Mutational analysis of a minibinder against a MarR family regulator

The starting design is a 63-residue minibinder, modelled against a largely helical surface of a MarR family DNA-binding transcriptional regulator from Propionibacteriales. It lays its third helix across that surface, with its first helix and both terminal loops making further contacts.

Target sequence: MGTAVRNLRSLILAGEYYRQAVSEAIGLGTTETQALSYLAVHGESGQSLLARDLGLTSSASTSLVDRLERQGVAERVRHPHDRRRLIVRLTDRGRAVVEESYAWLASTLEQVEPDELEHVSAILAFLADDLKTRTAGRQASGWRGLTHALPV

Starting design: MKKKYDFNFNLEDPDDRKNFKLAKEYVKAVRDGDKDKIKEIADEGDMKKIVALILAMIIFGVS

The predicted pose of the binder on its target:
Amino acid sequence: MGTAVRNLRSLILAGEYYRQAVSEAIGLGTTETQALSYLAVHGESGQSLLARDLGLTSSASTSLVDRLERQGVAERVRHPHDRRRLIVRLTDRGRAVVEESYAWLASTLEQVEPDELEHVSAILAFLADDLKTRTAGRQASGWRGLTHALPV
Amino acid sequence: MKKKYDFNFNLEDPDDRKNFKLAKEYVKAVRDGDKDKIKEIADEGDMKKIVALILAMIIFGVS
């Protein structure tokens, strides 16, 4: 039916498979690897902001950060201007994990012709932002669109 | 004929941290249709790394 829809689904599934493989290789869960990537993209972050952006409860985020600290990939530090707030940041080991996983993932782009890469860039950039924006909007206003998108 | 991409990331390297920031700005510029900003980002950053970062953010569920 829709070749583009099928290809998008396949890319999403392949990405999930890759993320799971990375998690298994480093001995972390997929939520932990998502948190590591979050910290790499956004830098050190308040724990409450990390929890909100990952869709976690306060208690789930505390457990997540405890596991990251136990594995030596992230650490809590006191906020420089408010000691009651905790900031989560990558350790050297955490940075190395993200850097290696990104380098491995990026190698897939080697098979894309350079002049096609800019077109691919624009499509990926649009889809990434659109999915994030639409997801945030749904969480704020409800998931009415999901029941609408389910044909009989 | 194409050389293998030399994709290494160093999160302590200012250029790579800049490419992370530019990847986020690129998405906004494309959405806004801001062709001047898109060109500015492509000239300022490493587009191969920017595309790789966009892909990684999609795969790892980060924006």
């Amino acid at each position: 039916m829709g070749t583009a829809v099928r290809n998008l689904r396949s890319l999403i599934l392949a990405g999930e498979y890759y993320r799971q493989a990375v998690s298994e290789a480093i001995g972390l869960g997929t939520t932990e690897t998502q948190a590591l990537s979050y910290l790499a993209v956004h830098g050190e972050s308040g724990q409450s902001l990390l929890a909100r952006d990952l869709g976690l409860t306060s208690s789930a985020s505390t457990s997540l950060v405890d596991r990251l600290e136990r594995q030596g990939v992230a650490e809590r530090v006191r906020h420089p201007h408010d000691r009651r707030r905790l900031i989560v940041r990558l350790t050297d080991r955490g940075r190395a994990v993200v850097e290696e996983s990104y380098a491995w993932l990026a190698s897939t782009l080697e098979q894309v012709e350079p002049d096609e890469l800019e077109h691919v860039s624009a499509i990926l950039a649009f889809l990434a932002d659109d999915l994030k924006t639409r997801t945030a909007g749904r969480q704020a206003s409800g998931w009415r669109g999901l029941t609408h998108a389910l044909p009989v | 004929m194409k050389k293998k991409y030399d994709f290494n990331f160093n999160l302590e390297d200012p250029d790579d941290r800049k490419n992370f920031k530019l990847a986020k700005e690129y998405v906004k510029a494309v959405r806004d249709g801001d062709k001047d900003k898109i060109k500015e980002i492509a000239d300022e950053g490493d587009m191969k790394k920017i595309v790789a970062l966009i892909l990684a953010m999609i795969i790892f569920g980060v924006s």

The binder's third helix reaches from target L109 and L117, past Y102 and L105, to Y18 and R19. Its N-terminal loop follows the target from R95 to E110, while its first helix meets target A40, V41 and the stretch from S121 to D129. All structures and effects on binding are computed rather than measured. Each trial is made on, and compared with, the reference, meaning the best design so far.

The first trial, F9K, replaces a binder loop residue that rests against target E99, Y102, A103 and A106. Much weaker binding is computed, and the lysine variant cannot be placed on the target with confidence. A flexible, charged chain is probably a poor substitute for a ring covering alanines and a tyrosine.

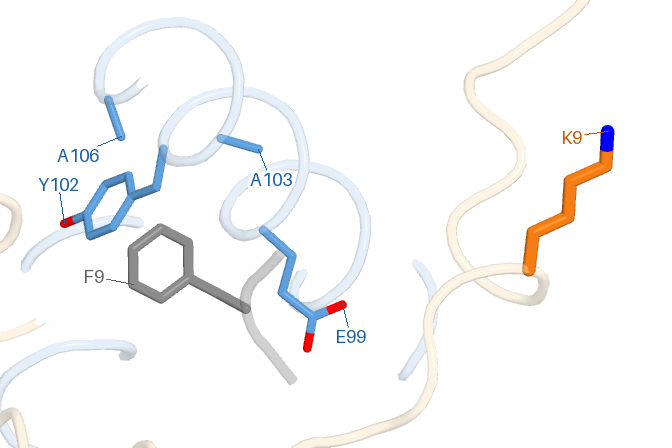
F9K laid onto the earlier design's pose, with the old side chain in gray, the new one in orange and target E99, Y102, A103 and A106 in blue. Here and below, any dashes link polar atoms that lie close in one sampled model; the text follows the consensus of the predictions, so the two can differ.

In trial 2, R31I removes a first-helix arginine that forms a salt bridge with target D129. Predicted affinity stays about where it was, and the mutation is not retained. The isoleucine still touches D129, while binder Y26 loses its hydrogen bond to target S121 and its contact with A125. The salt bridge appears to contribute little.

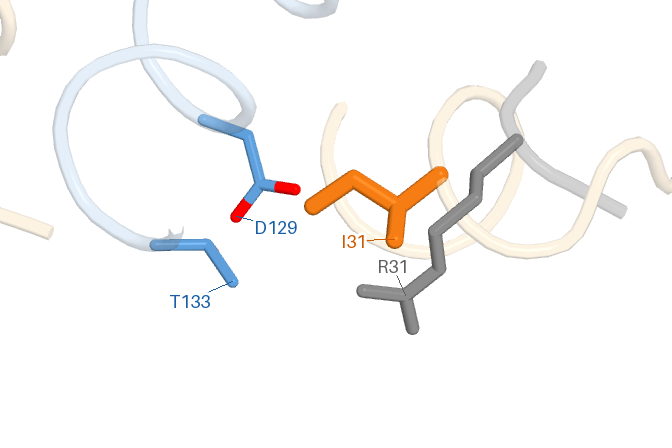
R31I beside target D129 and T133.

Trial 3 combines L11W and V30G. Binder L11 lies against target A40, R95, V98 and E99, hydrogen bonding to E99 through its backbone, and V30, on the first helix, touches target A125 and F126. The model expects binding to fall sharply. No reliable complex emerges. Tryptophan may crowd its site, and glycine may cost both packing and helix stability, but their effects cannot be separated.

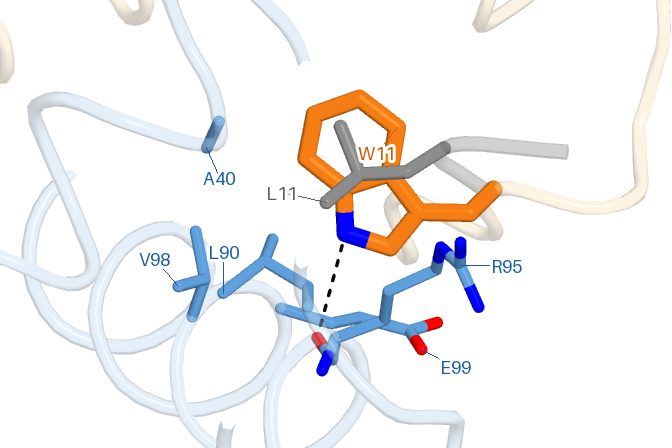
L11W among target A40, L90, R95, V98 and E99.

Trial 4 pairs I54T with S63Y. On the binder's third helix, I54 only grazes target S121 and A125, whereas the terminal S63 hydrogen bonds to target K132 and, through its backbone, H42. The variant's predicted hold on the target is weaker. The tyrosine keeps neither bond, and neighbouring binder V62 exchanges contact with target V41 for Q34. The lost bonds could matter, although either mutation might be responsible.

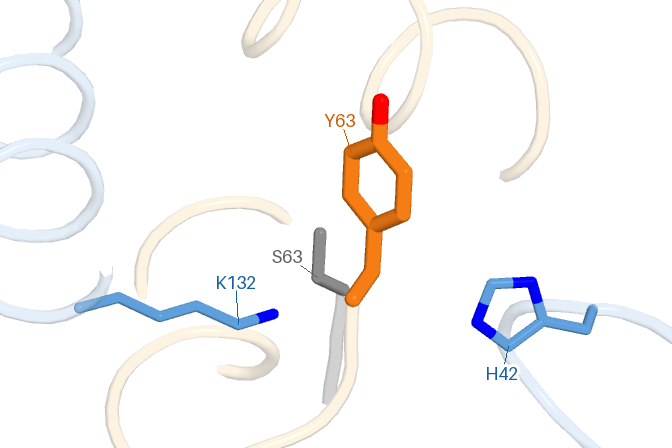
S63Y near target H42 and K132.

Trial 5 makes I54T alone, at the same marginal contact with target S121 and A125. With it applied, modelled binding is reduced, and the binder's placement becomes uncertain.

Correction of order is needed here, since F60I precedes this trial.

Trial 5 is in fact F60I, which alters the third-helix ring seated among target Y18, R19, V22, S37 and Y102. With it applied, modelled binding is greatly reduced, and no dependable placement is found. Isoleucine is also hydrophobic, so the site seems to need the reach or flat shape of the ring.

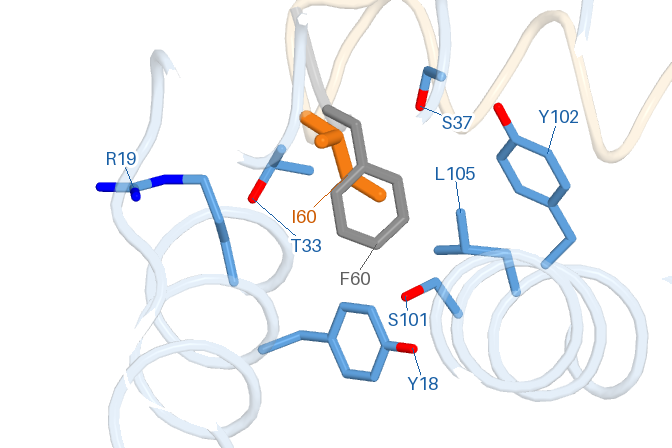
F60I with target Y18, R19, S37, Y102 and their neighbours.

The single mutation I54T, at the residue that grazes target S121 and A125, is trial 6. Once it is in the sequence, predicted affinity is lower, and the starting design remains the reference. So little contact does not explain the loss. A polar residue with modest helix propensity may instead unsettle the binder's own fold, which could also contribute to the result of trial 4.

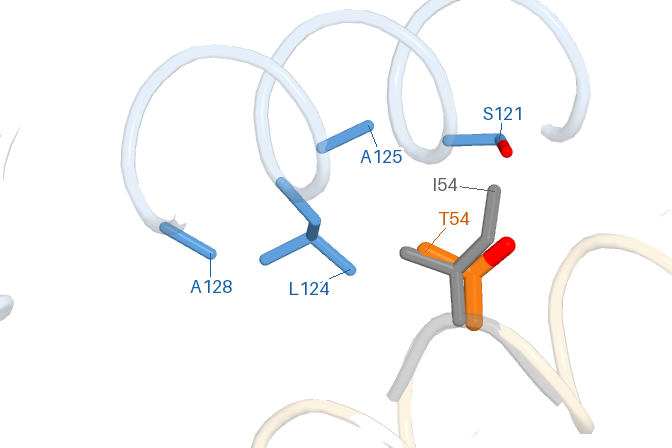
I54T near target S121, L124, A125 and A128.

Trial 7 introduces K48F and A56H on the third helix, where K48 touches target L117 and A56 touches target Y102. Tighter binding is computed for the pair, which becomes the reference. F48 spreads over target A106, L109 and L117, and H56 hydrogen bonds to target S101 while lying against Y102 and L105. Binder K4 also gains a hydrogen bond to the backbone of target E110, a salt bridge with E113 and contact with P114, although binder R31 loses its salt bridge. Both larger side chains plausibly fill unused space, but neither can be credited alone.

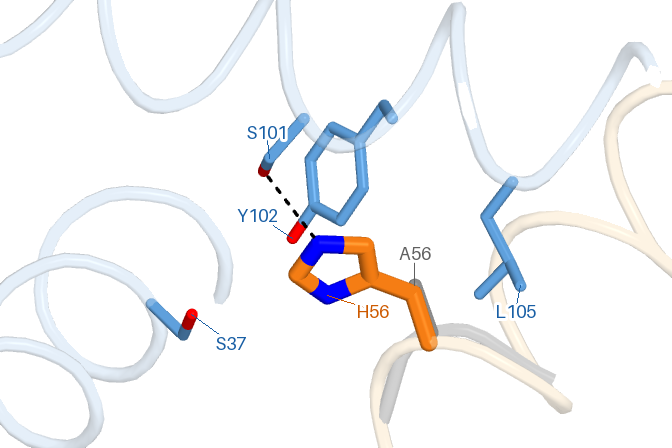
A56H among target S37, S101, Y102 and L105.

In trial 8, M47F changes a third-helix methionine lying against target L117 and E118. Predicted affinity falls, so the methionine stays. The ring touches the same residues, but binder K4 loses its interactions with target E110, E113 and P114. A rigid side chain may shift this end of the interface.

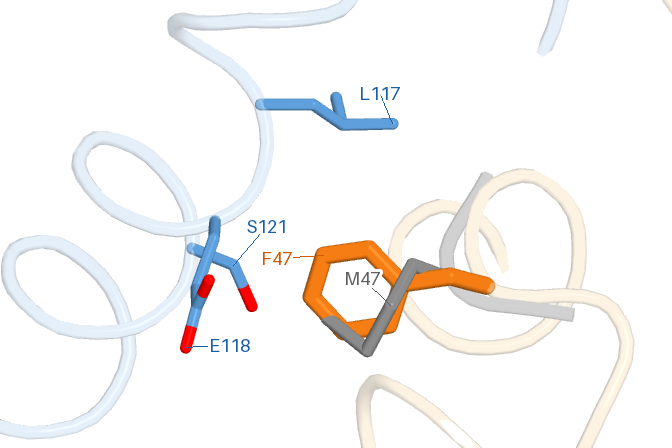
M47F beside target L117, E118 and S121.

Trial 9, V51L, lengthens a third-helix residue that meets target L109, L117 and S121. The model expects binding to rise, and the variant becomes the reference. Leucine keeps target L109 and S121 and reaches V120 in place of L117, suggesting that it fills this hydrophobic site more completely.

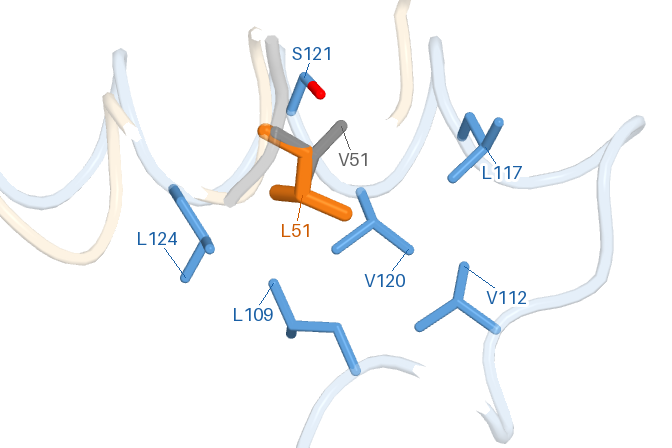
V51L among target L109, V112, L117, V120, S121 and L124.

Trial 10 combines L11I, at the loop contact with target A40, R95 and E99, and K24R, at a first-helix contact with target V41. The binder's predicted hold is essentially unchanged, and the reference stands. Isoleucine preserves the backbone hydrogen bond and adds target V98, while arginine bonds to the backbone of target V41 and reaches H42. Additional contacts evidently need not improve a design.

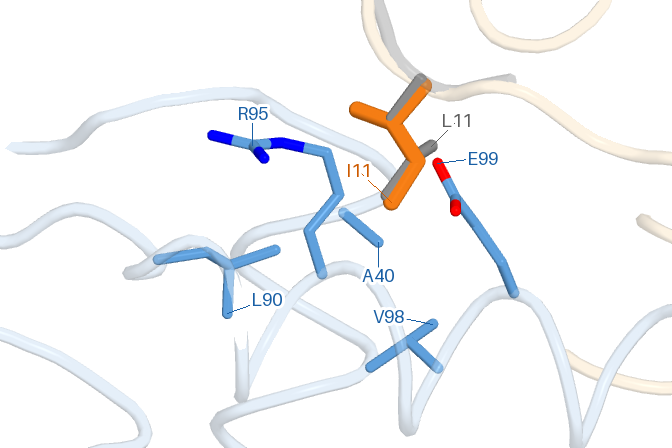
L11I among target A40, L90, R95, V98 and E99.

In trial 11, N10S shortens a loop residue that only brushes target E99. With it applied, binding is predicted to be maintained, and the mutation is set aside. Serine is just as peripheral, which probably explains the tolerance.

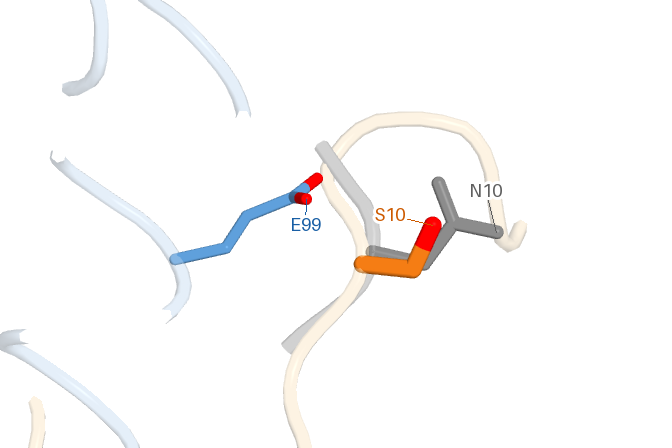
N10S near target E99.

Trial 12, Y26F, removes the hydroxyl from a first-helix tyrosine that, in the current reference, hydrogen bonds to the backbone of target E118 and touches S121 and A122. Once it is in the sequence, predicted affinity is higher, and it is carried forward. The ring now rests on all three residues, while binder V30 gains target A122 and binder I38 gains target E118. The hydroxyl may have cost more to remove from water than its bond repaid.

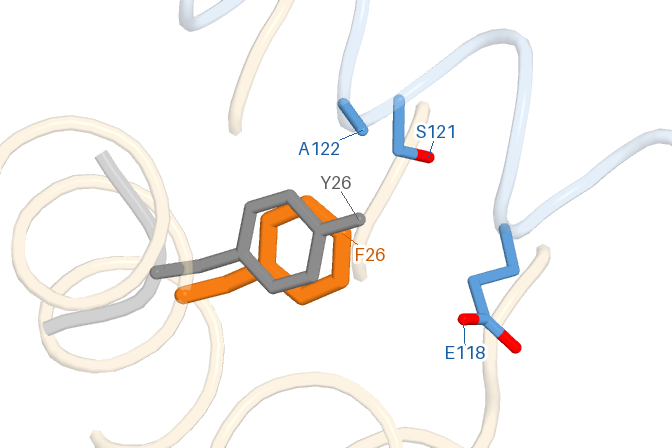
Y26F against target E118, S121 and A122.

Trial 13 joins K24R with I38R. Binder K24 now touches target V41 and bonds to its backbone, and I38, on the second helix, touches target E118. Computed binding is tighter, and both mutations enter the reference. R38 forms a salt bridge with target E118, R24 lies against target V41 and H42, and binder R17 bonds to the backbones of target A40 and V41. Since the earlier pair containing K24R was neutral, the new charge pair is a plausible cause, but no variant isolates it.

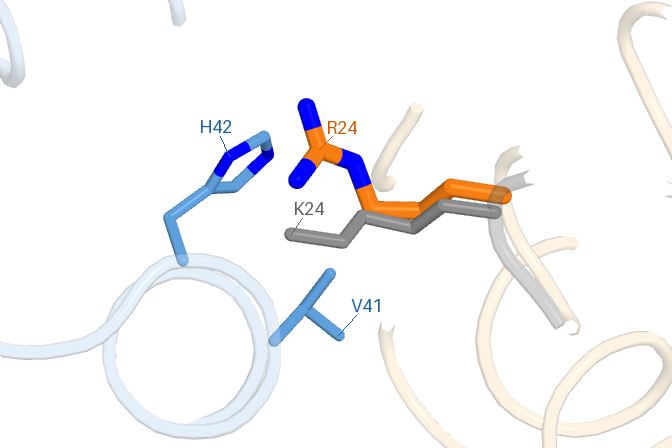
K24R beside target V41 and H42.

Trial 14 applies R24Q and L51V, where R24 touches target V41 and H42, and L51 touches target L109, V112, V120 and S121. Predicted affinity falls, and neither is kept. Glutamine bonds to the V41 backbone but loses H42, while valine gives up V112 and V120 for L117. Binder L55 also loses target L109. The result agrees with the preference for leucine in trial 9, though R24Q may contribute.

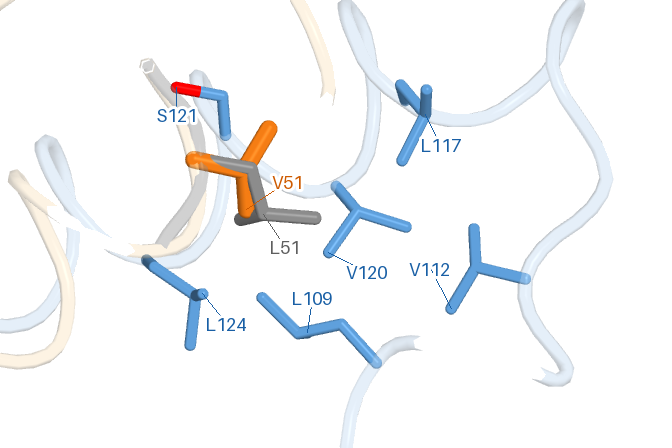
L51V among target L109, V112, L117, V120, S121 and L124.

In trial 15, F7I replaces a loop ring lying on target A106, S107 and E110. The model expects binding to hold, and the reference is unchanged. Isoleucine touches the same residues, so aromatic character seems unnecessary here.

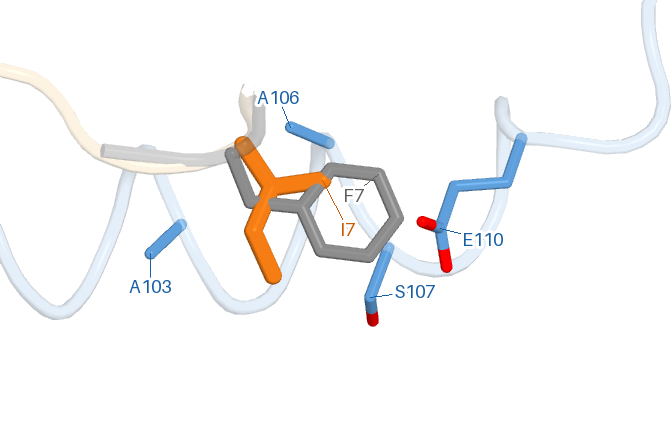
F7I against target A103, A106, S107 and E110.

Trial 16 combines F7P, at that same contact, with F48Y, whose original ring covers target A106, L109 and L117. The predicted hold is about the same, and the pair is not adopted. Proline retains target A106 and S107, while tyrosine keeps the ring's contacts, adds E110 and bonds to the A106 backbone. Both may be tolerated, or their effects may cancel.

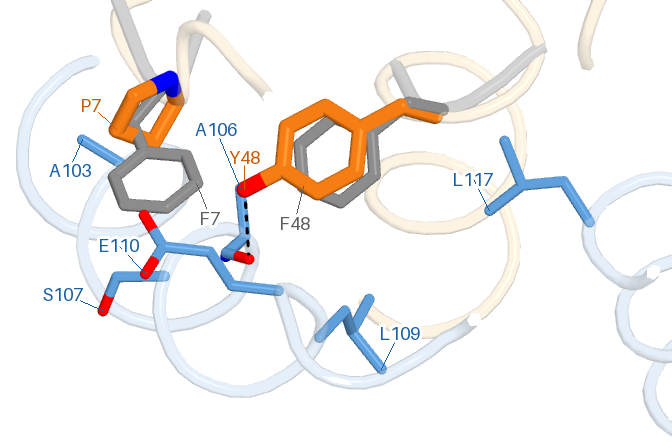
F48Y and F7P with target A106, S107, L109, E110 and L117.

The best design is therefore that of trial 13, carrying K24R, Y26F, I38R, K48F, V51L and A56H. It is predicted to bind far better than the starting design, with a confidently modelled interface.

Final design: MKKKYDFNFNLEDPDDRKNFKLAREFVKAVRDGDKDKRKEIADEGDMFKILALILHMIIFGVS

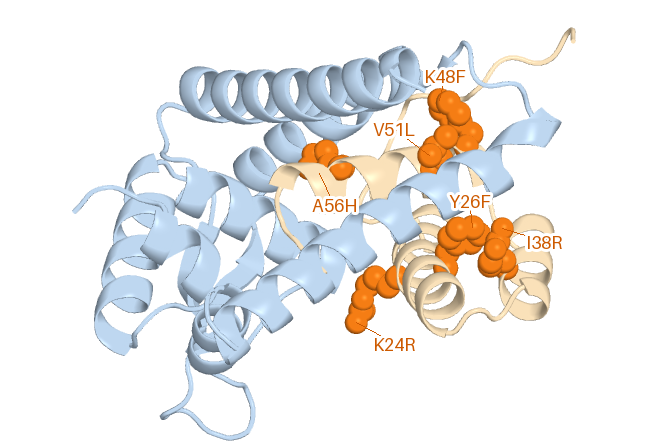
The final complex, with the target in pale blue, the binder in pale orange and the side chains that differ from the start as orange spheres.

The predictions favor a binder anchored by aromatic rings at position 9, over target Y102, A103 and A106, and position 60, against target Y18, R19 and V22. They prefer leucine to valine at 51, near target L109 and V120, and phenylalanine to tyrosine at 26. An aromatic residue at 48 with histidine at 56 is favored as a pair, as are arginines at 24 and 38, the latter facing target E118. Binder positions 7, 10 and 31 tolerate the substitutions tried. The changes to avoid are lysine at 9, isoleucine at 60, threonine at 54, phenylalanine at 47, and tryptophan at 11 together with glycine at 30.